# Editing a nanobody against a Roseburia helix-turn-helix regulator

The surface this nanobody covers, on a helix-turn-helix transcriptional regulator from Roseburia, has two main parts. An N-terminal helix offers methionine and aromatic side chains among basic ones, and a stretch nearer the C-terminus mixes acidic and basic residues. All structures and outcomes here are model predictions rather than experimental measurements.

Target: MGLNNRVQMYRWKKKWSEEQLSRAAGVSRSVICKLENGANVNPTAEVAFRLADALNVDVRELFYYKGGEQDHGG

Starting nanobody: EVQLVESGGGLVQPGGSLRLSCAASGRIPNPDTDGWYRQAPGKGRELVAGIEADGSVLGYADSVKGRFTISRDNAKNTLYLQMNSLRPEDTAVYYCAFNERVYVGGARVYRVYWGQGTLVTVSS

Predicted starting complex, target first:
């Protein structure tokens, strides 16, 4: 199981395009797109820290585990 | 423990409308940004729309802008997604997510409450 992430939510909070985040973090737009659409659930540590730094959040706020959680609504 | 109940999915023709609901059994403590996600067959789960705890819309995926509207009723602990002008590519299981900020060993993390998913199928 891979990591869930809040990359898109934090990018929206900054009102940034994917291109703006790409330039700020030094991470390709393709990598950002794959994180946001769930195609990549295991970024490298370098990518994770670069994105967290650019978004000015702690890396643990940006990436989190889904393990142990029930996802039926009741 | 808070439980989520999603409803409103179904089969609809292109151009049709559906309204999804996600009712939480109680208030989520220390709320953060909540939202709707979707996962089409063979694809990853993507964020469709985000909303702040105060009801301010955070944003929409480009593929749904102008067609989908997220809203919330905090008195009922419920998120909504109004889906208009539906297209076949909107076919997916839709999930709501509520986020709680928590601290674990001094670090801030998030507890995410997910619904079970509701299937939306758009086809003629």

Numbering is sequential along each chain, not an antibody scheme. Initially, binder T33, L47 and L58 gather around target M9, and binder E52 pairs with target K13. CDR3 reaches target R6, Y10, E61 and Y64. Each design is compared with the parent sequence, meaning the best so far. All edits are in the binder.

## G59I/R108H

For binding the target, G59I/R108H presumably makes the binder far inferior to the parent sequence. No reliable pose emerges. In the parent, CDR2's G59 grazes target W12 and CDR3's R108 forms a salt bridge with target E61. Isoleucine may crowd the former, while the shorter, mostly neutral histidine is a poor substitute for arginine. Either could be responsible.

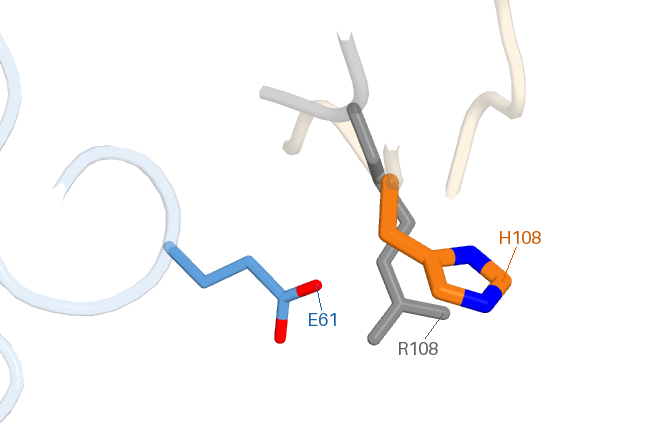
R108H overlaid on the parent's pose by target E61, with the old side chain gray, the new one orange and target residues blue. Here and below, any dashes link polar atoms that lie close in one sampled model; the text counts only contacts that most of the models share.

## Y110I

The binding outlook for Y110I is likely positive. This CDR3 residue gives up its hydrogen bond to target Y10 but still rests against target R6 and E61. Binder D32 takes over bonding to Y10 and pairs with target K13, which binder T33 releases. A compact hydrophobe plausibly fits the aliphatic stems of R6 and E61 while leaving Y10 accessible. Y110I is carried forward.

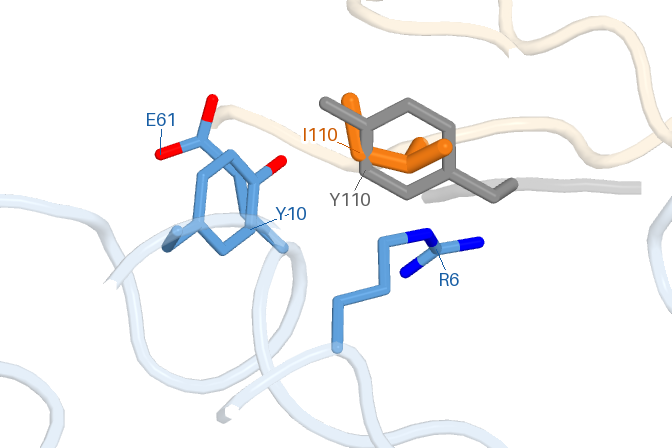
Y110I with target R6, Y10 and E61.

## L58V/G59F/Y113Q

With L58V/G59F/Y113Q, predicted affinity drops sharply, and the binder has no dependable placement. The parent's L58 lies against target M9 and K13, whereas Y113 in CDR3 has no lasting contact. Shortening L58 and putting a ring beside target W12 may spoil the CDR2 fit, though the effects cannot be separated.

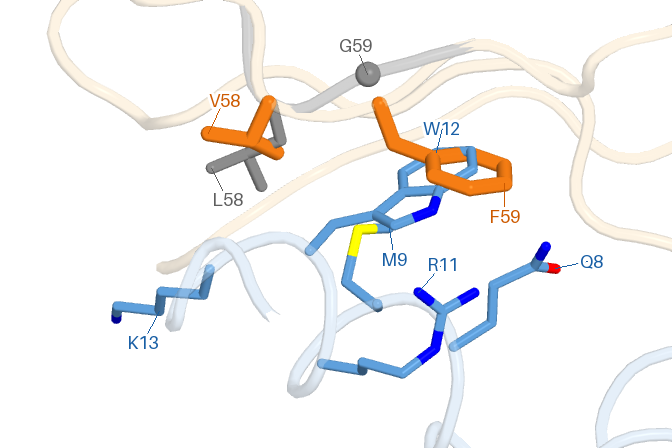
L58V/G59F overlaid on the parent's pose near target M9, W12 and K13.

## T33Q/R108I/I110H

T33Q/R108I/I110H presumably leaves a weaker binder than the parent sequence. The pose shifts. Q33 in CDR1 adds target Y10 to its M9 contact, and H110 hydrogen-bonds to target R6 but leaves E61 for Y64. I108 touches target R60 and cannot keep arginine's salt bridges to target D58 and E61. Binder D32 also ends up near E61, so poorer charge matching may contribute.

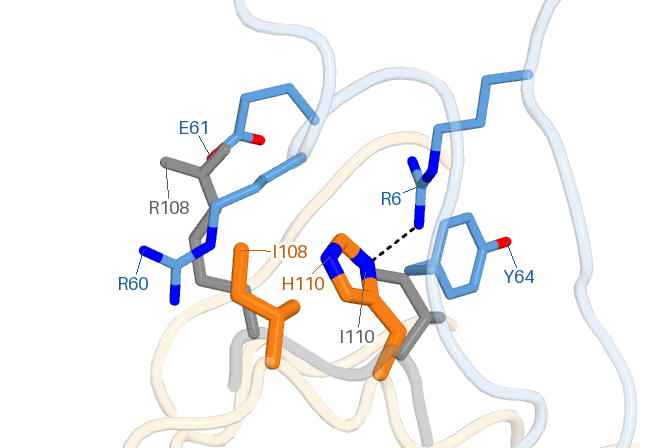
I110H and R108I by target R6, R60, E61 and Y64, with the old binder overlaid on the new pose.

## R101F/I110Y/R111Y

For R101F/I110Y/R111Y, the binding outlook is likely very negative. In a shifted pose, F101 loses arginine's faint contact with target E61, Y110 bonds to E61 but leaves target R6, and Y111 moves from near target H72 to E69. Binder D32 lets go of target Y10. Restoring tyrosine reverses an earlier gain, but the other CDR3 rings may matter too.

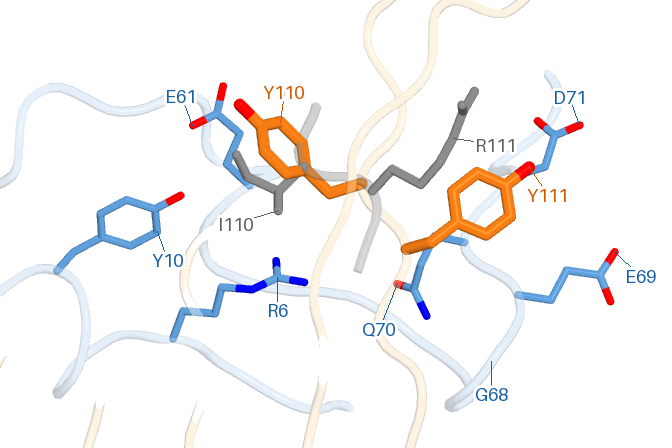
I110Y and R111Y with target R6, Y10, E61 and E69.

## R111L/V112T

Predicted affinity improves with R111L/V112T. Where arginine only brushed the target's C-terminal tail, L111 settles against its Q70 and H72. Position 112 trades packing on target Y64 for a hydrogen bond to target R6, replacing binder N99 there, and pairs backbone to backbone with Q70 and H72. Threonine keeps valine's strand-friendly branching and adds a hydroxyl, which may suit this arrangement. Both edits are kept, with shared credit.

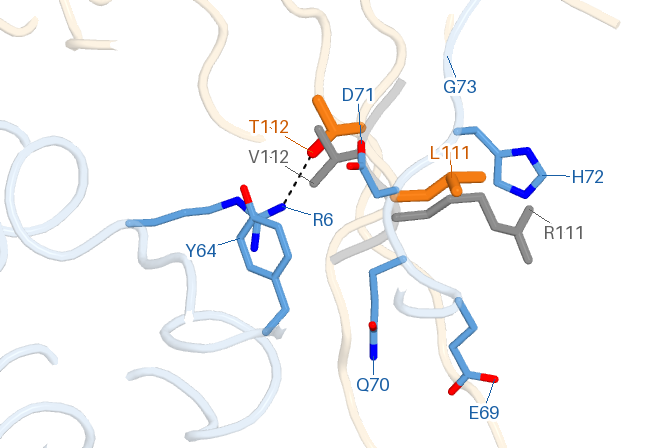
R111L/V112T with target R6, Y64, Q70 and H72.

## N99D/V109L

N99D/V109L is expected to bind less well than the parent sequence. In CDR3, D99 turns a marginal contact with target R6 into a salt bridge, but the pose moves. L109 loses valine's packing on target R60 and Q70, and binder R108 stops packing on target E61. The new charge pair apparently does not pay for the rearrangement.

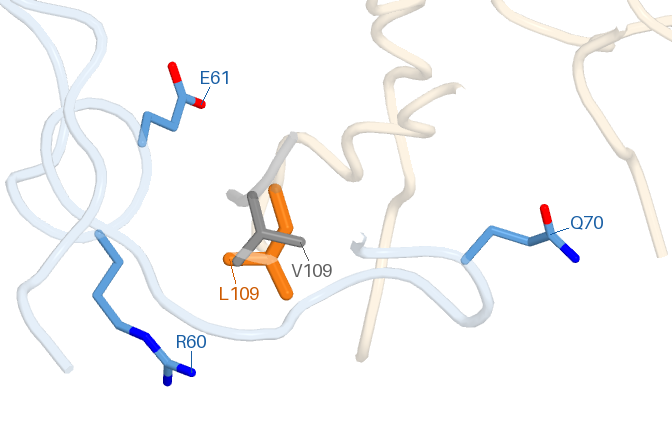
V109L with target R60, E61 and Q70.

## T33S/R101G

The binding outlook for T33S/R101G is likely negative. S33 retains target M9 and adds a hydrogen bond to target K13, while G101 loses a fleeting touch on target E61. Binder V109 and L111 slip off target Q70 and H72, respectively. Glycine might loosen CDR3, but this is not tested separately.

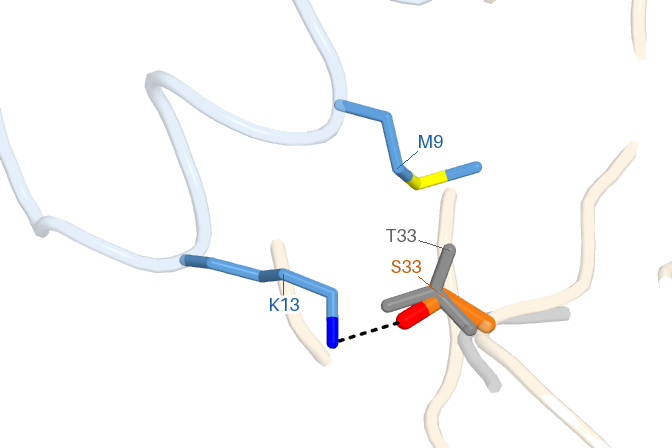
T33S with target M9 and K13.

## V109L

V109L alone leaves predicted affinity about unchanged. Leucine only skims target R60 and E61, where valine lay against R60 and Q70, so that packing seems dispensable here. The comparison points to N99D as the likely liability in the earlier pair.

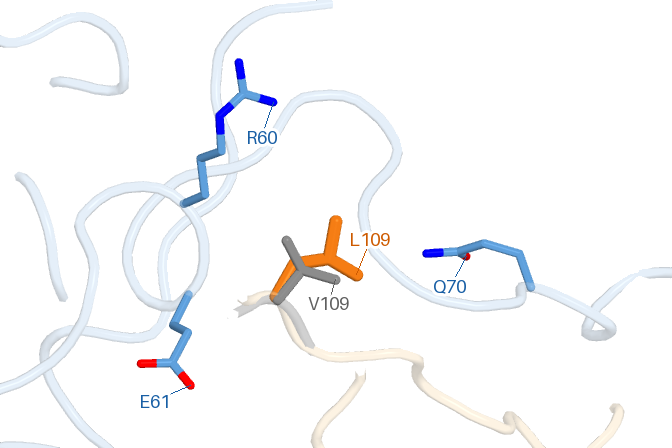
V109L beside target R60, E61 and Q70.

## G35E/L58I

G35E/L58I presumably makes a far poorer binder, and no convincing pose is found. In the parent, G35 of CDR1 sits at the edge of target M9, which L58 also contacts. Glutamate could force charge and bulk against the methionine, and isoleucine's earlier branch point could alter the packing.

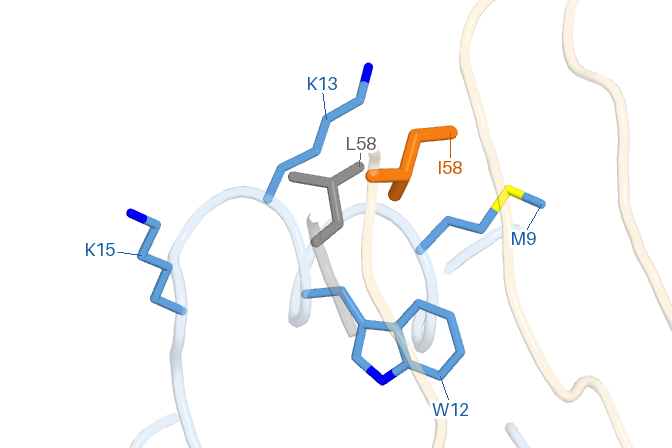
L58I with target M9, W12, K13 and K15.

## V104R/A107I

The binding outlook for V104R/A107I is likely neutral. Both CDR3 positions previously made only glancing contact. Now R104 forms a salt bridge with target E69 and I107 leans on target R60. The chemistry looks complementary, and the contacts do not explain why it brings no gain. The parent stays.

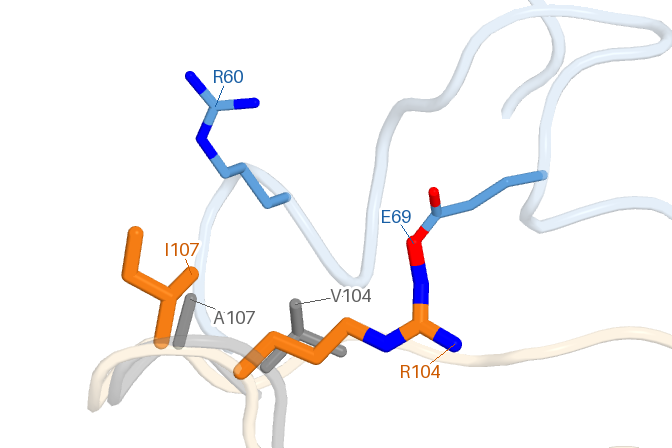
V104R/A107I with target R60 and E69.

## V104R/A107I/V109L

Predicted affinity rises with V104R/A107I/V109L. I107 again reaches target R60, and this time L109 keeps valine's contacts with R60 and target Q70. Binder Y113 and W114 pick up target H72 and D71, and binder I110 bonds to Q70 through its backbone. R104 has no steady partner, and binder R108 loses its salt bridge to target E61.

Neither V109L nor V104R/A107I helps separately, so the benefit seems cooperative, perhaps through better seating of CDR3 along the tail. All three edits enter the parent sequence.

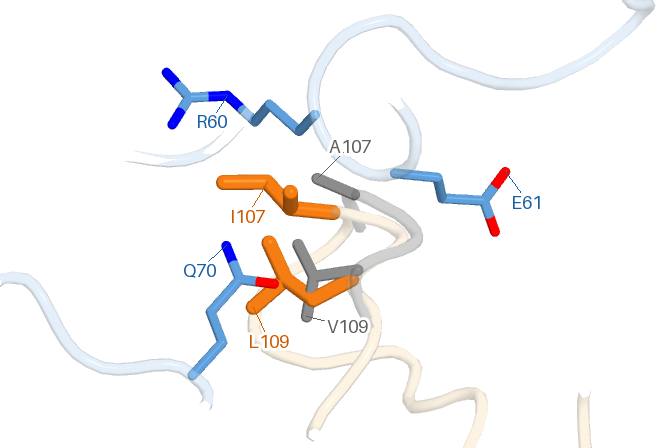
A107I and V109L with target R60, E61 and Q70.

## D34N

D34N presumably puts the binder on par with the parent sequence. Either side chain at this CDR1 position hardly reaches target M9, which may be why the charge matters little. The edit is not retained.

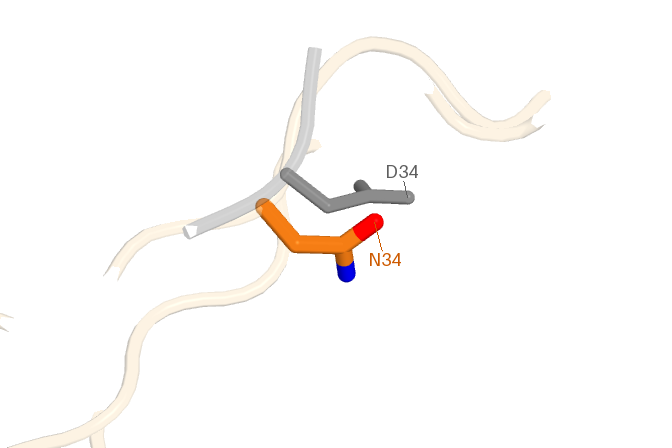
D34N, with no target residue close enough to draw.

## G59D/T112V/Y113I

For G59D/T112V/Y113I, the binding outlook is likely very negative. D59 presses a carboxylate against target W12, which glycine only grazed. V112 returns to target Y64, giving up the R6 bond and the backbone pairing with target Q70 and H72, and I113 loses H72. Neighboring tail contacts go too. Both the disrupted pairing and the charge beside tryptophan are plausible costs.

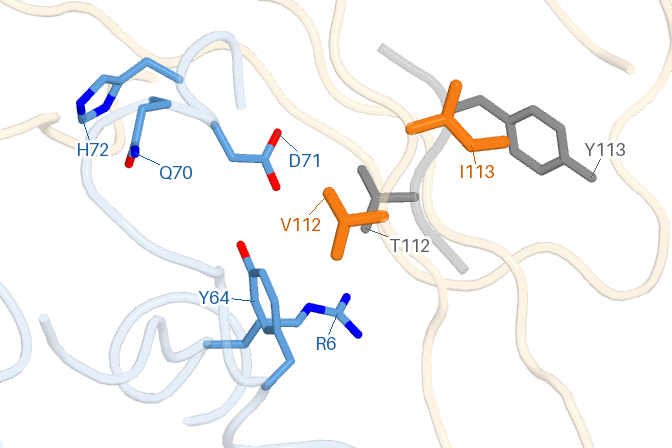
T112V and Y113I with target R6, Y64, Q70 and H72.

## G35Q/G59R/L109P

Predicted affinity falls steeply with G35Q/G59R/L109P, and no credible pose remains. Long side chains replace the glycines beside target M9 and W12. Proline replaces the leucine on target R60 and Q70 and restricts the CDR3 backbone. Any of these might disrupt docking.

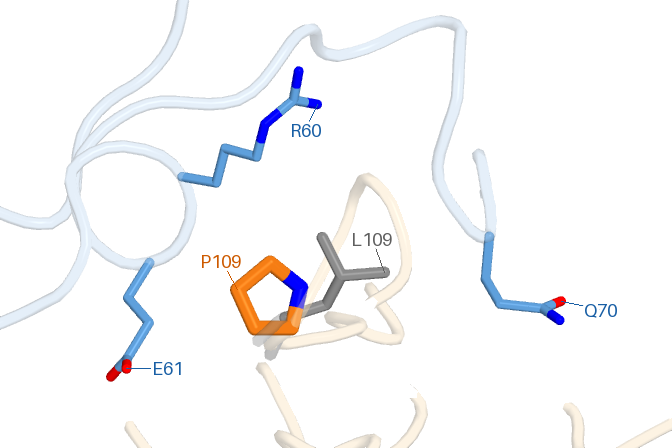
L109P with target R60, E61 and Q70.

## L58M/L109D/Y113S

L58M/L109D/Y113S is expected to bind far less well than the parent sequence. M58 keeps target M9 and K13 and adds W12 and K15, although binder E52 loses its K13 salt bridge. D109 forfeits packing on target R60 and Q70 and lies near the like-charged target E61. S113 loses target H72, and backbone pairing with the tail frays. The CDR3 losses may outweigh anything methionine offers.

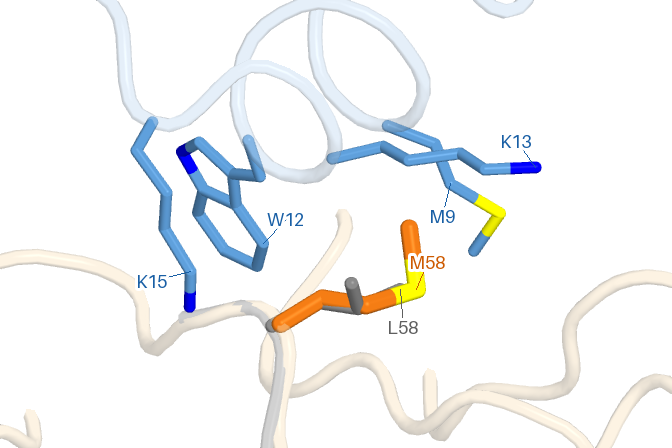
L58M with target M9, W12, K13 and K15.

## V57T/L58A/I107L

The binding outlook for V57T/L58A/I107L is likely very negative, with no trustworthy pose. In the parent, V57 of CDR2 brushes target K15 and I107 rests on target R60. Both get substitutes of similar size. Alanine removes most of L58's reach toward target M9 and K13, making it the leading, though unproven, suspect.

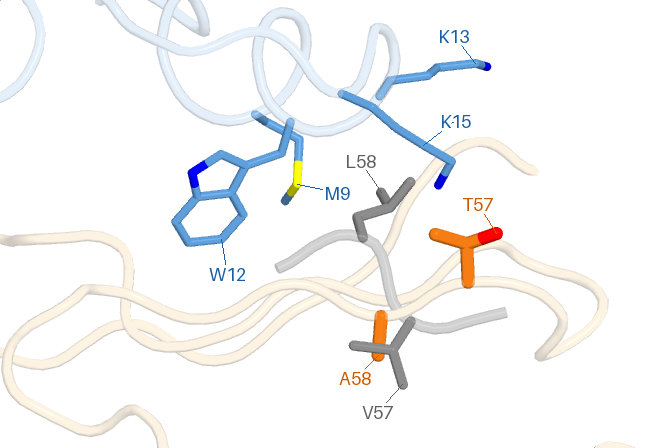
V57T and L58A overlaid on the parent's pose near target M9, W12, K13 and K15.

## D32A/R101M

Predicted affinity holds roughly steady with D32A/R101M. A32 loses the hydrogen bond to target Y10, and M101 loses a faint touch on target E61. Binder T33 bonds to target K13 again and binder R108 regains its E61 salt bridge, possibly compensating. Neither original side chain looks essential, but the parent stays.

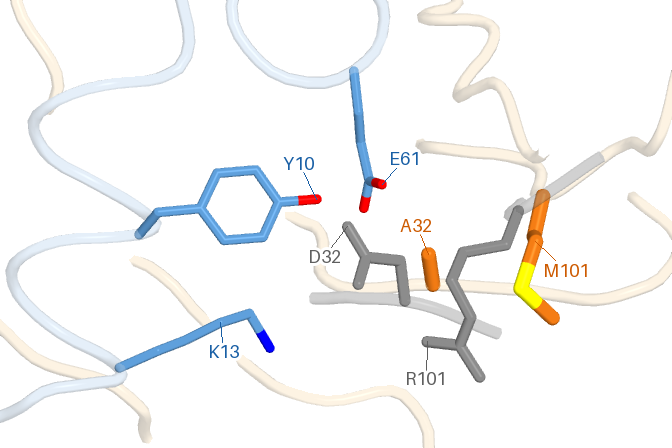
D32A/R101M with target Y10, K13 and E61.

## D34S/N99D/L111R

D34S/N99D/L111R presumably makes the binder inferior to the parent sequence. S34 and D99 remain marginal to target M9 and R6. R111 keeps target H72 but swaps leucine's Q70 packing for a salt bridge with target E69, while binder E52 loses target K13. The result fits a preference for leucine at 111, though N99D is also under suspicion.

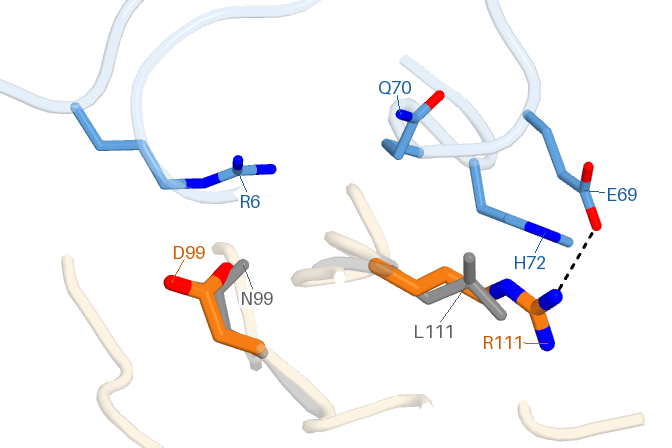
N99D and L111R with target R6, E69, Q70 and H72.

## The resulting design

The best design carries V104R/A107I/V109L/Y110I/R111L/V112T, all in CDR3. It has a confidently modelled interface and is predicted to bind far better than the start.

Final nanobody: EVQLVESGGGLVQPGGSLRLSCAASGRIPNPDTDGWYRQAPGKGRELVAGIEADGSVLGYADSVKGRFTISRDNAKNTLYLQMNSLRPEDTAVYYCAFNERVYRGGIRLILTYWGQGTLVTVSS

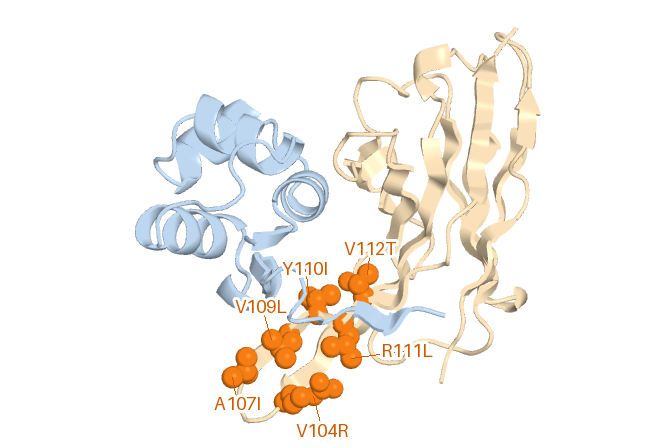
The final complex, with the target pale blue, the binder pale orange and side chains that differ from the start as orange spheres.

## What this target wants

On the target's N-terminal helix, the predictions favor hydrophobic packing around M9 from binder T33, L47 and L58, with binder E52 facing target K13. Keeping leucine at 58 and glycine at 35 and 59 looks safest. Every design altering one of them fares far worse, although always with other edits present.

In CDR3, the predictions favor aliphatic side chains: I107 and L109 against target R60, I110 between target R6 and E61, and L111 on target Q70 and H72. Binder R108 stays beside target D58 and E61. T112 offers a hydroxyl to R6 and pairs its backbone with the tail, while binder Y113 and W114 extend that contact to H72 and D71.

The modelled results argue against tyrosine at 110, aspartate at 99, and combinations that pull CDR3 off the tail. Binder positions 32, 34 and 101 tolerate some substitution. An added salt bridge is a poor guide by itself, since several appear in designs predicted to bind no better than their parent.